# Replacing nanobody side chains around a tyrosine of phosphoribosyl-ATP pyrophosphatase

A tyrosine sits where a short loop runs into a helix in phosphoribosyl-ATP pyrophosphatase, a histidine biosynthesis enzyme, here from Gammaproteobacteria. That ring, the loop and the nearby helices, rich in acidic side chains, formed the site for a 112-residue nanobody. Every structure and outcome described here was computed, and none was measured.

Target sequence: MSEVLQQLARTLEARKGADAGESYVASLHHRGLNKILEKVGEEATEVILAAKDAGKDGGREALIGEVADLWFHCMVMLSHLDIDSGEVVQCLDRRMGVSGHAEKAARAPRDN

Starting nanobody: EVQLVESGGGLVQAGGSLRLSCVASGITLRFSEMAWYRQPPGNERDWVATIFADELMYADSVKGRFTVSRDNAKNTLYLQMNSLEPEDTATYYCWDDFNQIWGQGTLVTVSS

A model of the two together, with the target as the first chain:
Amino acid sequence: MSEVLQQLARTLEARKGADAGESYVASLHHRGLNKILEKVGEEATEVILAAKDAGKDGGREALIGEVADLWFHCMVMLSHLDIDSGEVVQCLDRRMGVSGHAEKAARAPRDN
Amino acid sequence: EVQLVESGGGLVQAGGSLRLSCVASGITLRFSEMAWYRQPPGNERDWVATIFADELMYADSVKGRFTVSRDNAKNTLYLQMNSLEPEDTATYYCWDDFNQIWGQGTLVTVSS
């Protein structure tokens, strides 16, 4: 996982315990899973809308912002459910074929 | 380096208005949880408002009178203060929650 995503995950974990009346991240955790899921759906819709306008002036920047907002809320969702976002990265890494290589290495190679 | 520089404070009569600015360097304000706090003379720092992306939160004491906005091109956060009251007298601070960094503060004095 990139250093930026690792740092964001640590920040979101730390802010989980902040005052829910004052912190947006803490307010999401306080309001609960359904509110967080609502934000995930909302941001996914905003990504779709922004993608349709990506060719216009400023459209690229707007789309990048909406994708960042979607990623952010997905990470809050994972934090709320006590799932390390690094597990998602590992999942993607395995789909790229690295898990097959690691499985072969774990089978005692013949080189004893 | 993250730096936050507030400006726009001053003396104003009750019922008046002021707009505070917080210019940021070293971060993109849109992608951090930013807040305004204030410290009345001889008192603790109180939360005023929070912004993340397009999400806004306000303390009950300022709702309807204060508005937070952000100019992404200038990387500047604003606090528009209307219908000011003497109890709004304080040093106002910009806060970057993700980086845990305060600005230097700007003094607002509301005379009766």

Numbering is sequential along each chain, rather than by an antibody scheme; the target's tyrosine is Y24. All replacements were in the nanobody, and each design was made from and compared with the parent, meaning the best design up to that point.

## Design 1: R30L/F98Y

R30L/F98Y was predicted to bind far worse and gave no reliable complex. In the parent, R30 of CDR1 formed a salt bridge with target D69, while F98 of CDR3 rested against target T11, V25 and F72. Leucine cannot pair with a carboxylate, and tyrosine brings a hydroxyl to a largely nonpolar patch. Either could have been responsible.

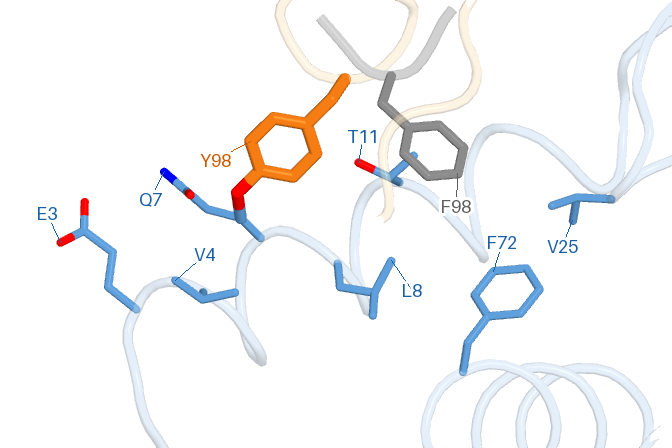
F98Y is shown near target T11, V25 and F72, with the old side chain gray, the new one orange and target residues blue. The close-ups each come from a single predicted structure, whose polar contacts are dashed; the discussion ignores those that don't recur across predictions.

## Design 2: F52L/M57N

This pair of CDR2 replacements ranked much lower, with no dependable binding geometry. F52 had lain against the target's aromatic Y24 and F72, and M57 along target E22, S23 and Y24. Leucine lacks a flat ring and asparagine is shorter and more polar than methionine, so both may have loosened the packing around Y24.

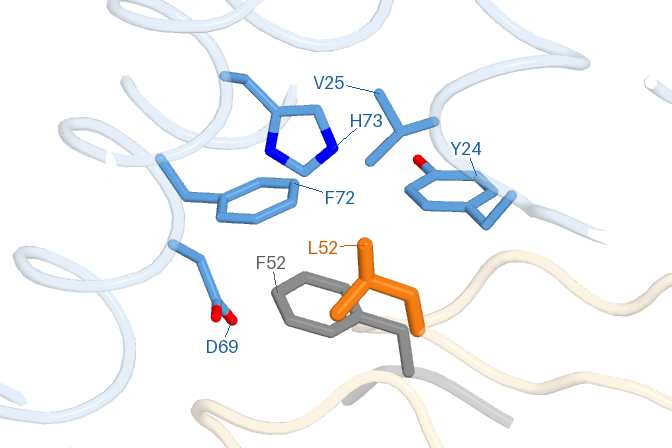
F52L is shown with target Y24, V25 and F72.

## Design 3: F52K

F52K alone produced a large predicted loss, and the nanobody could no longer be placed with confidence. Lysine might seem suited to an acidic target, but the partners of F52 were the rings of target Y24 and F72. A flexible, charged chain was probably a poor substitute for an aromatic face.

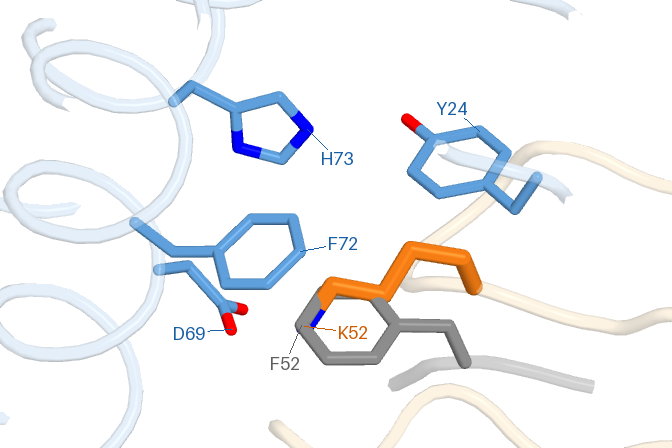
F52K is shown with target Y24, D69 and F72.

## Design 4: R30L/E33F

R30L/E33F was computed to be highly unfavorable, leaving the complex uncertain. E33 in CDR1 had hydrogen-bonded to target S23 and to the backbone of Y24 and V25. A carboxylate suits the exposed amides at the start of a helix, whereas phenylalanine cannot satisfy them. The salt bridge from R30 was also removed, so the causes could not be separated.

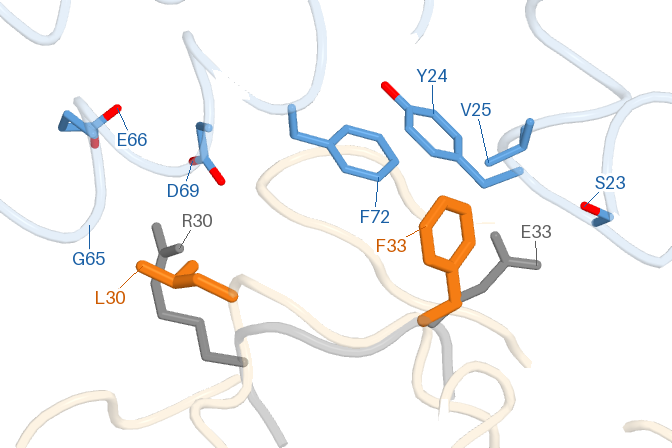
E33F and R30L are shown with target S23, Y24, V25 and D69.

## Design 5: R30S/T50V

R30S/T50V was predicted to impair binding severely, and no convincing arrangement emerged. Serine has neither the charge nor the reach of R30, which had paired with target D69. At CDR2 position 50, valine keeps threonine's shape but lacks a hydroxyl, the likely source of the parent's hydrogen bond to the backbone of target E22.

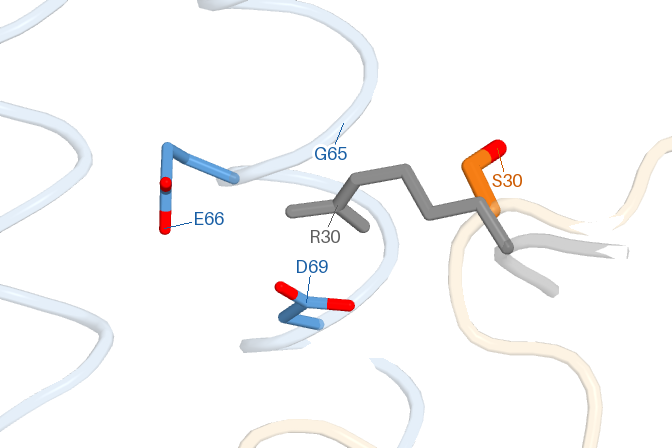
R30S, laid onto the parent's pose, is shown with target G65, E66 and D69.

## Design 6: M57T/Q100K

A steep predicted loss followed M57T/Q100K, whose placement was unreliable. Threonine may have been too short to follow target E22 through Y24 as M57 had. Q100 in CDR3 had only grazed target R15, but lysine there could have brought positive charges together.

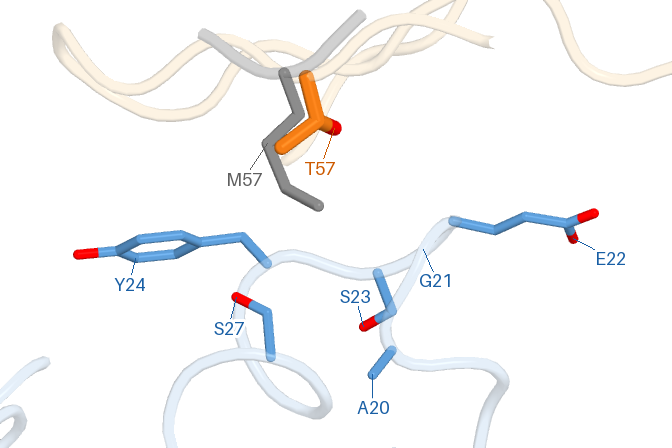
M57T is shown with target E22, S23, Y24 and S27.

## Design 7: F52L/Q100V

F52L/Q100V ranked far below the parent and lacked a trustworthy model. Since Q100 made so little contact with target R15, losing the ring that met target Y24 and F72 seemed the likelier cause, although leucine was not tested alone.

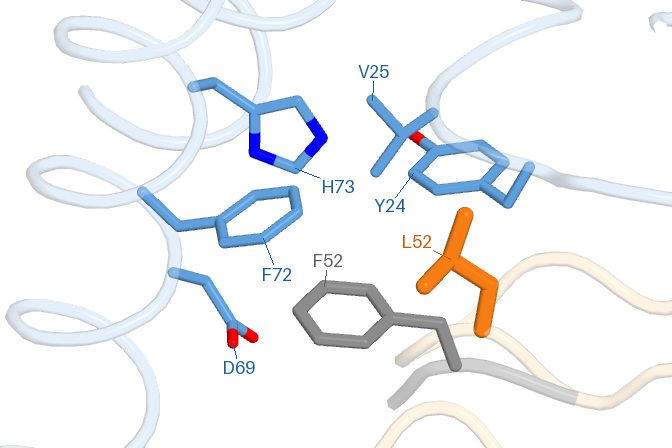
F52L, overlaid on the parent's pose, is shown with target Y24 and F72.

## Design 8: E55V/Q100I

E55V/Q100I was predicted to bind much worse, with no well-defined complex. E55 in CDR2 had leaned on target Y24 and formed a salt bridge with K39, despite lying near the target's acidic E42 and E43. Valine removed that repulsion along with the salt bridge, possibly a poor trade. The effect of isoleucine at position 100 remained unknown.

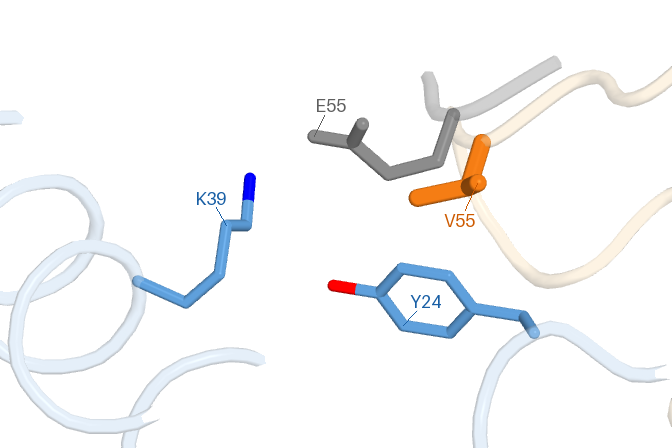
E55V is shown with target Y24 and K39.

## Design 9: F98P

On its own, F98P was computed to be strongly unfavorable, and its position on the target was unresolved. Proline offers little to replace the ring that covered target T11, V25 and F72. It also restricts the backbone, so CDR3 may have lost its shape as well as its packing.

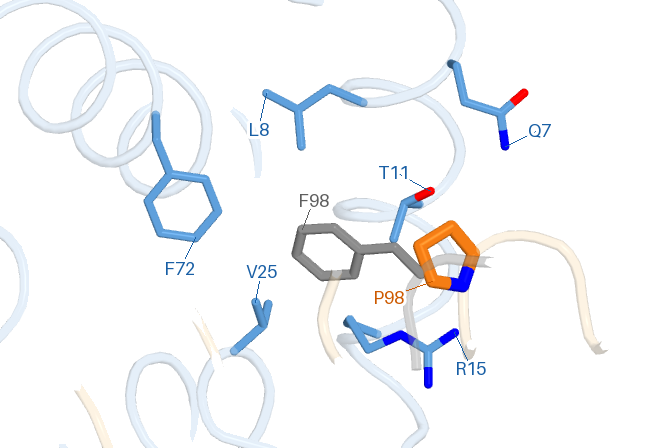
F98P is shown with target T11, R15, V25 and F72.

## Design 10: M57I/F98N

M57I/F98N also ranked far lower and yielded no credible complex. Isoleucine is hydrophobic, but its branched shape may not have fitted along the target's loop as methionine did. Asparagine put a small polar group where F98 had met target V25 and F72. Neither effect was isolated.

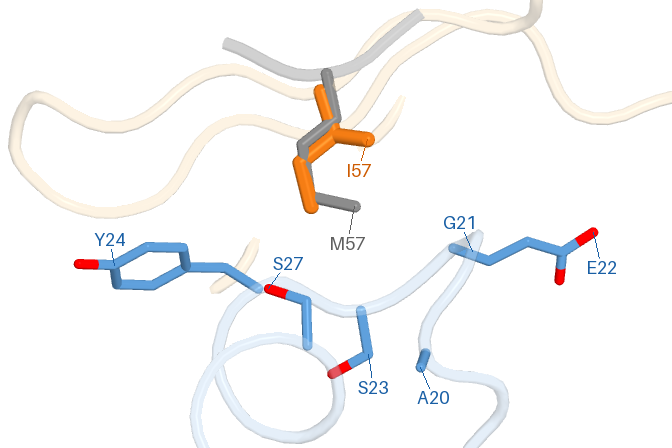
M57I is shown with target E22, S23 and Y24.

## Design 11: E33M/F52L

E33M/F52L was predicted to impair binding greatly, leaving the binding mode in doubt. Methionine is about as long as glutamate but a poor acceptor for the backbone amides of target Y24 and V25. With the F52 ring gone too, Y24 plausibly lost both polar and aromatic partners.

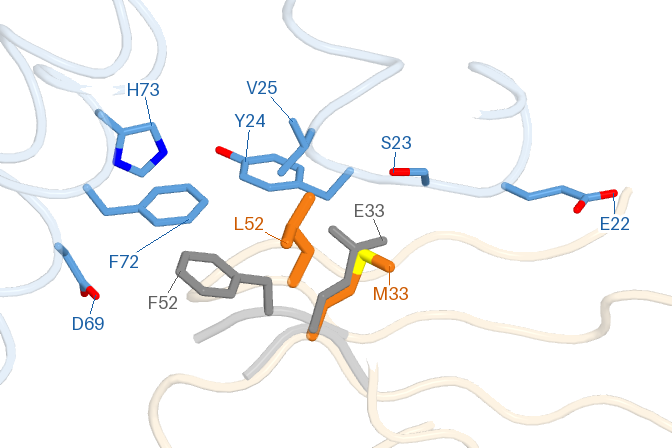
E33M and F52L, placed on the parent's pose, are shown with target S23, Y24, V25 and F72.

## Design 12: A53H/E55V

The computed effect of A53H/E55V was very unfavorable, and no firm geometry was found. A53 in CDR2 had just brushed target D69, and histidine may have been too bulky there. Valine again removed the charge that paired with target K39, which could also account for the result.

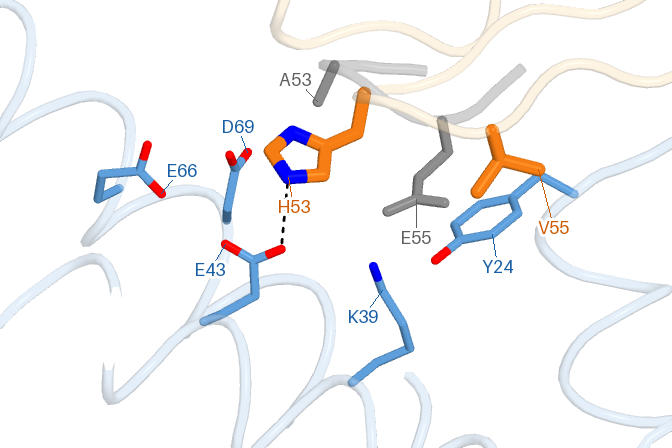
E55V and A53H are shown with target Y24, K39 and D69.

## Design 13: F31L/F98L

F31L/F98L was predicted to bind worse, though the complex remained interpretable. F31 in CDR1 had packed against target G65 and A68, whereas L31 only skimmed A68. L98 kept contact with target T11 but lost V25 and F72. Both leucines preserved hydrophobicity yet apparently covered too little surface.

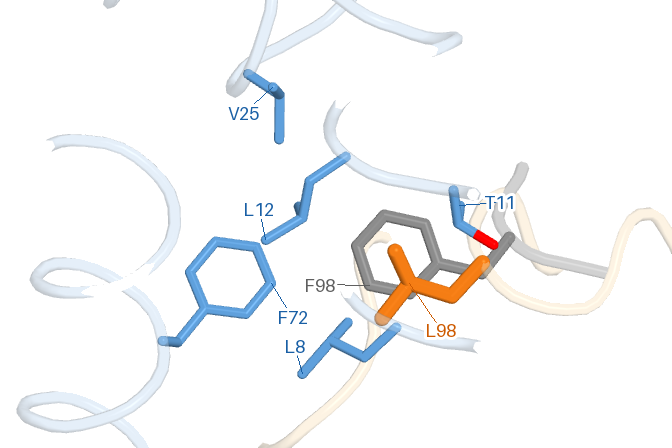
F98L is shown with target T11, V25 and F72.

## Design 14: S32T/E55D

S32T/E55D ranked higher and became the parent. The shorter D55 kept the salt bridge to target K39 and the packing on Y24, added a hydrogen bond to Y24, and no longer sat close to target E42, though E43 remained near. That probably explained the predicted gain. Position 32 in CDR1 had no consistent target contact before or after, but an indirect contribution could not be excluded.

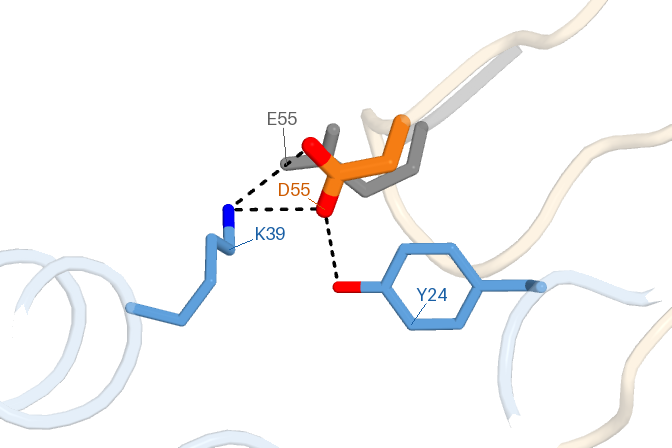
E55D is shown with target Y24 and K39.

## Design 15: D54R

D54R was predicted to improve binding and was carried forward. D54 in CDR2 had held a negative charge near target E66. Arginine instead formed salt bridges with target E43 and E66 and packed against E46. This lone replacement apparently turned repulsion into attraction, with a side chain long enough to reach across the acidic patch.

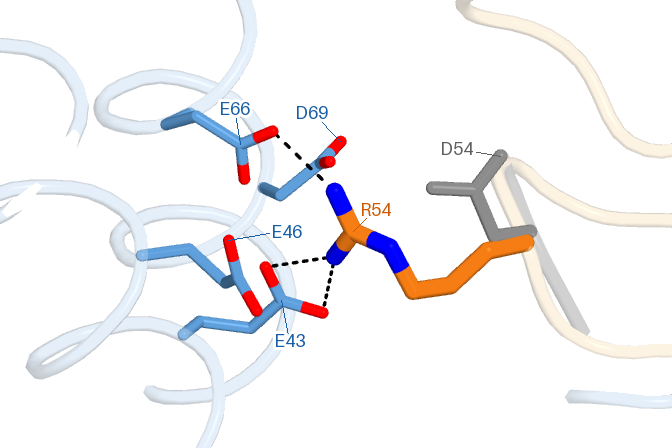
D54R is shown with target E43, E46 and E66.

## Design 16: L56I/Q100E

L56I/Q100E left predicted binding essentially unchanged and was not kept. E100 turned a glancing contact with target R15 into a salt bridge, and the nanobody's D97 gained a backbone hydrogen bond to R15. Position 56 in CDR2 made no lasting contact in either form. The contacts did not explain why the added bonds brought no gain.

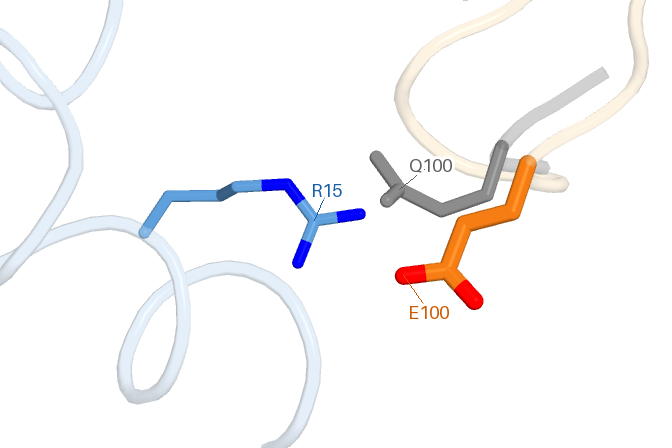
Q100E is shown with target R15.

## Design 17: T28K/A53S

T28K/A53S was predicted to bind better, and both replacements entered the parent. Serine converted alanine's faint contact with target D69 into a hydrogen bond while adding little bulk, a plausible source of the gain. Position 28 in CDR1 had no stable target contact either way, although lysine's charge might have helped from a distance.

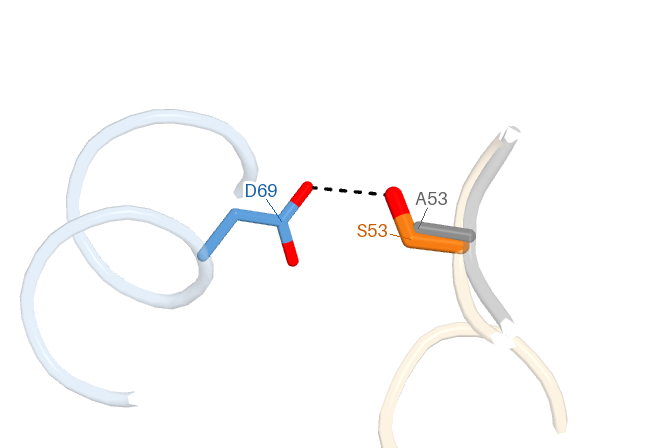
A53S is shown with target D69.

## Design 18: S53P/Q100F

S53P/Q100F brought a large predicted loss, with no reliable placement, and the parent stood. Proline removed the hydroxyl that bonded to target D69 and may have distorted CDR2. Phenylalanine added bulk near target R15, so the loss could not be assigned to proline alone.

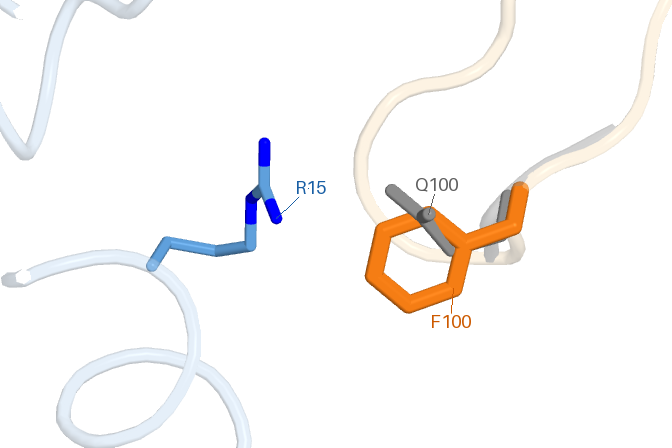
Q100F, superimposed on the parent's pose, is shown with target R15.

## The resulting nanobody

Design 17 was the best overall, carrying T28K/S32T/A53S/D54R/E55D. It was predicted to bind far better than the starting nanobody, with a confidently modelled interface.

Final sequence: EVQLVESGGGLVQAGGSLRLSCVASGIKLRFTEMAWYRQPPGNERDWVATIFSRDLMYADSVKGRFTVSRDNAKNTLYLQMNSLEPEDTATYYCWDDFNQIWGQGTLVTVSS

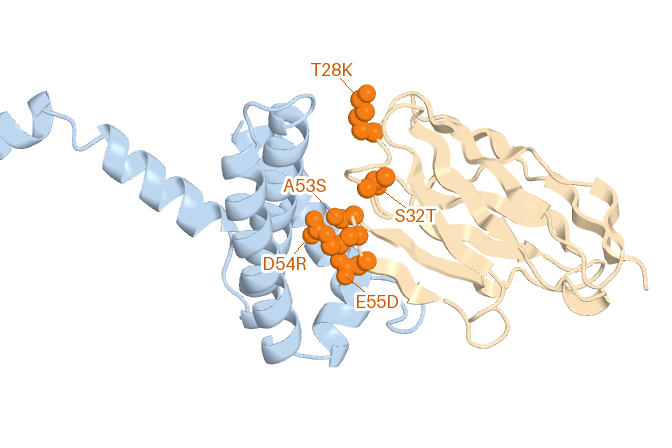
The whole final complex is shown with the target pale blue, the nanobody pale orange and side chains that differ from the start as orange spheres.

## What this target wants from a binder

The predictions favored phenylalanine at nanobody positions 52 and 98, meeting target Y24 and F72 and the T11/V25/F72 patch respectively. Only these positions had losses traced to single replacements. Support for keeping R30, F31, E33, T50 and M57 came from paired changes and was less direct. Together they supplied a positive charge for target D69, a ring over G65 and A68, backbone hydrogen bonds, and a flexible chain along the loop. Framework Y37 and W47 at target E22, and D97 at target R15, also formed part of the final interface but were never varied.

The predicted gains favored matching CDR2 closely to the local charges: a small hydrogen-bond donor at 53 for target D69, arginine at 54 for target E43 and E66 despite its nearness to K39, and a short acid at 55 for target K39 and Y24. The predictions argued against shrinking the aromatic residues, replacing polar anchors with hydrophobic ones, or putting proline in the contact loops, and showed no clear benefit from a further salt bridge to target R15.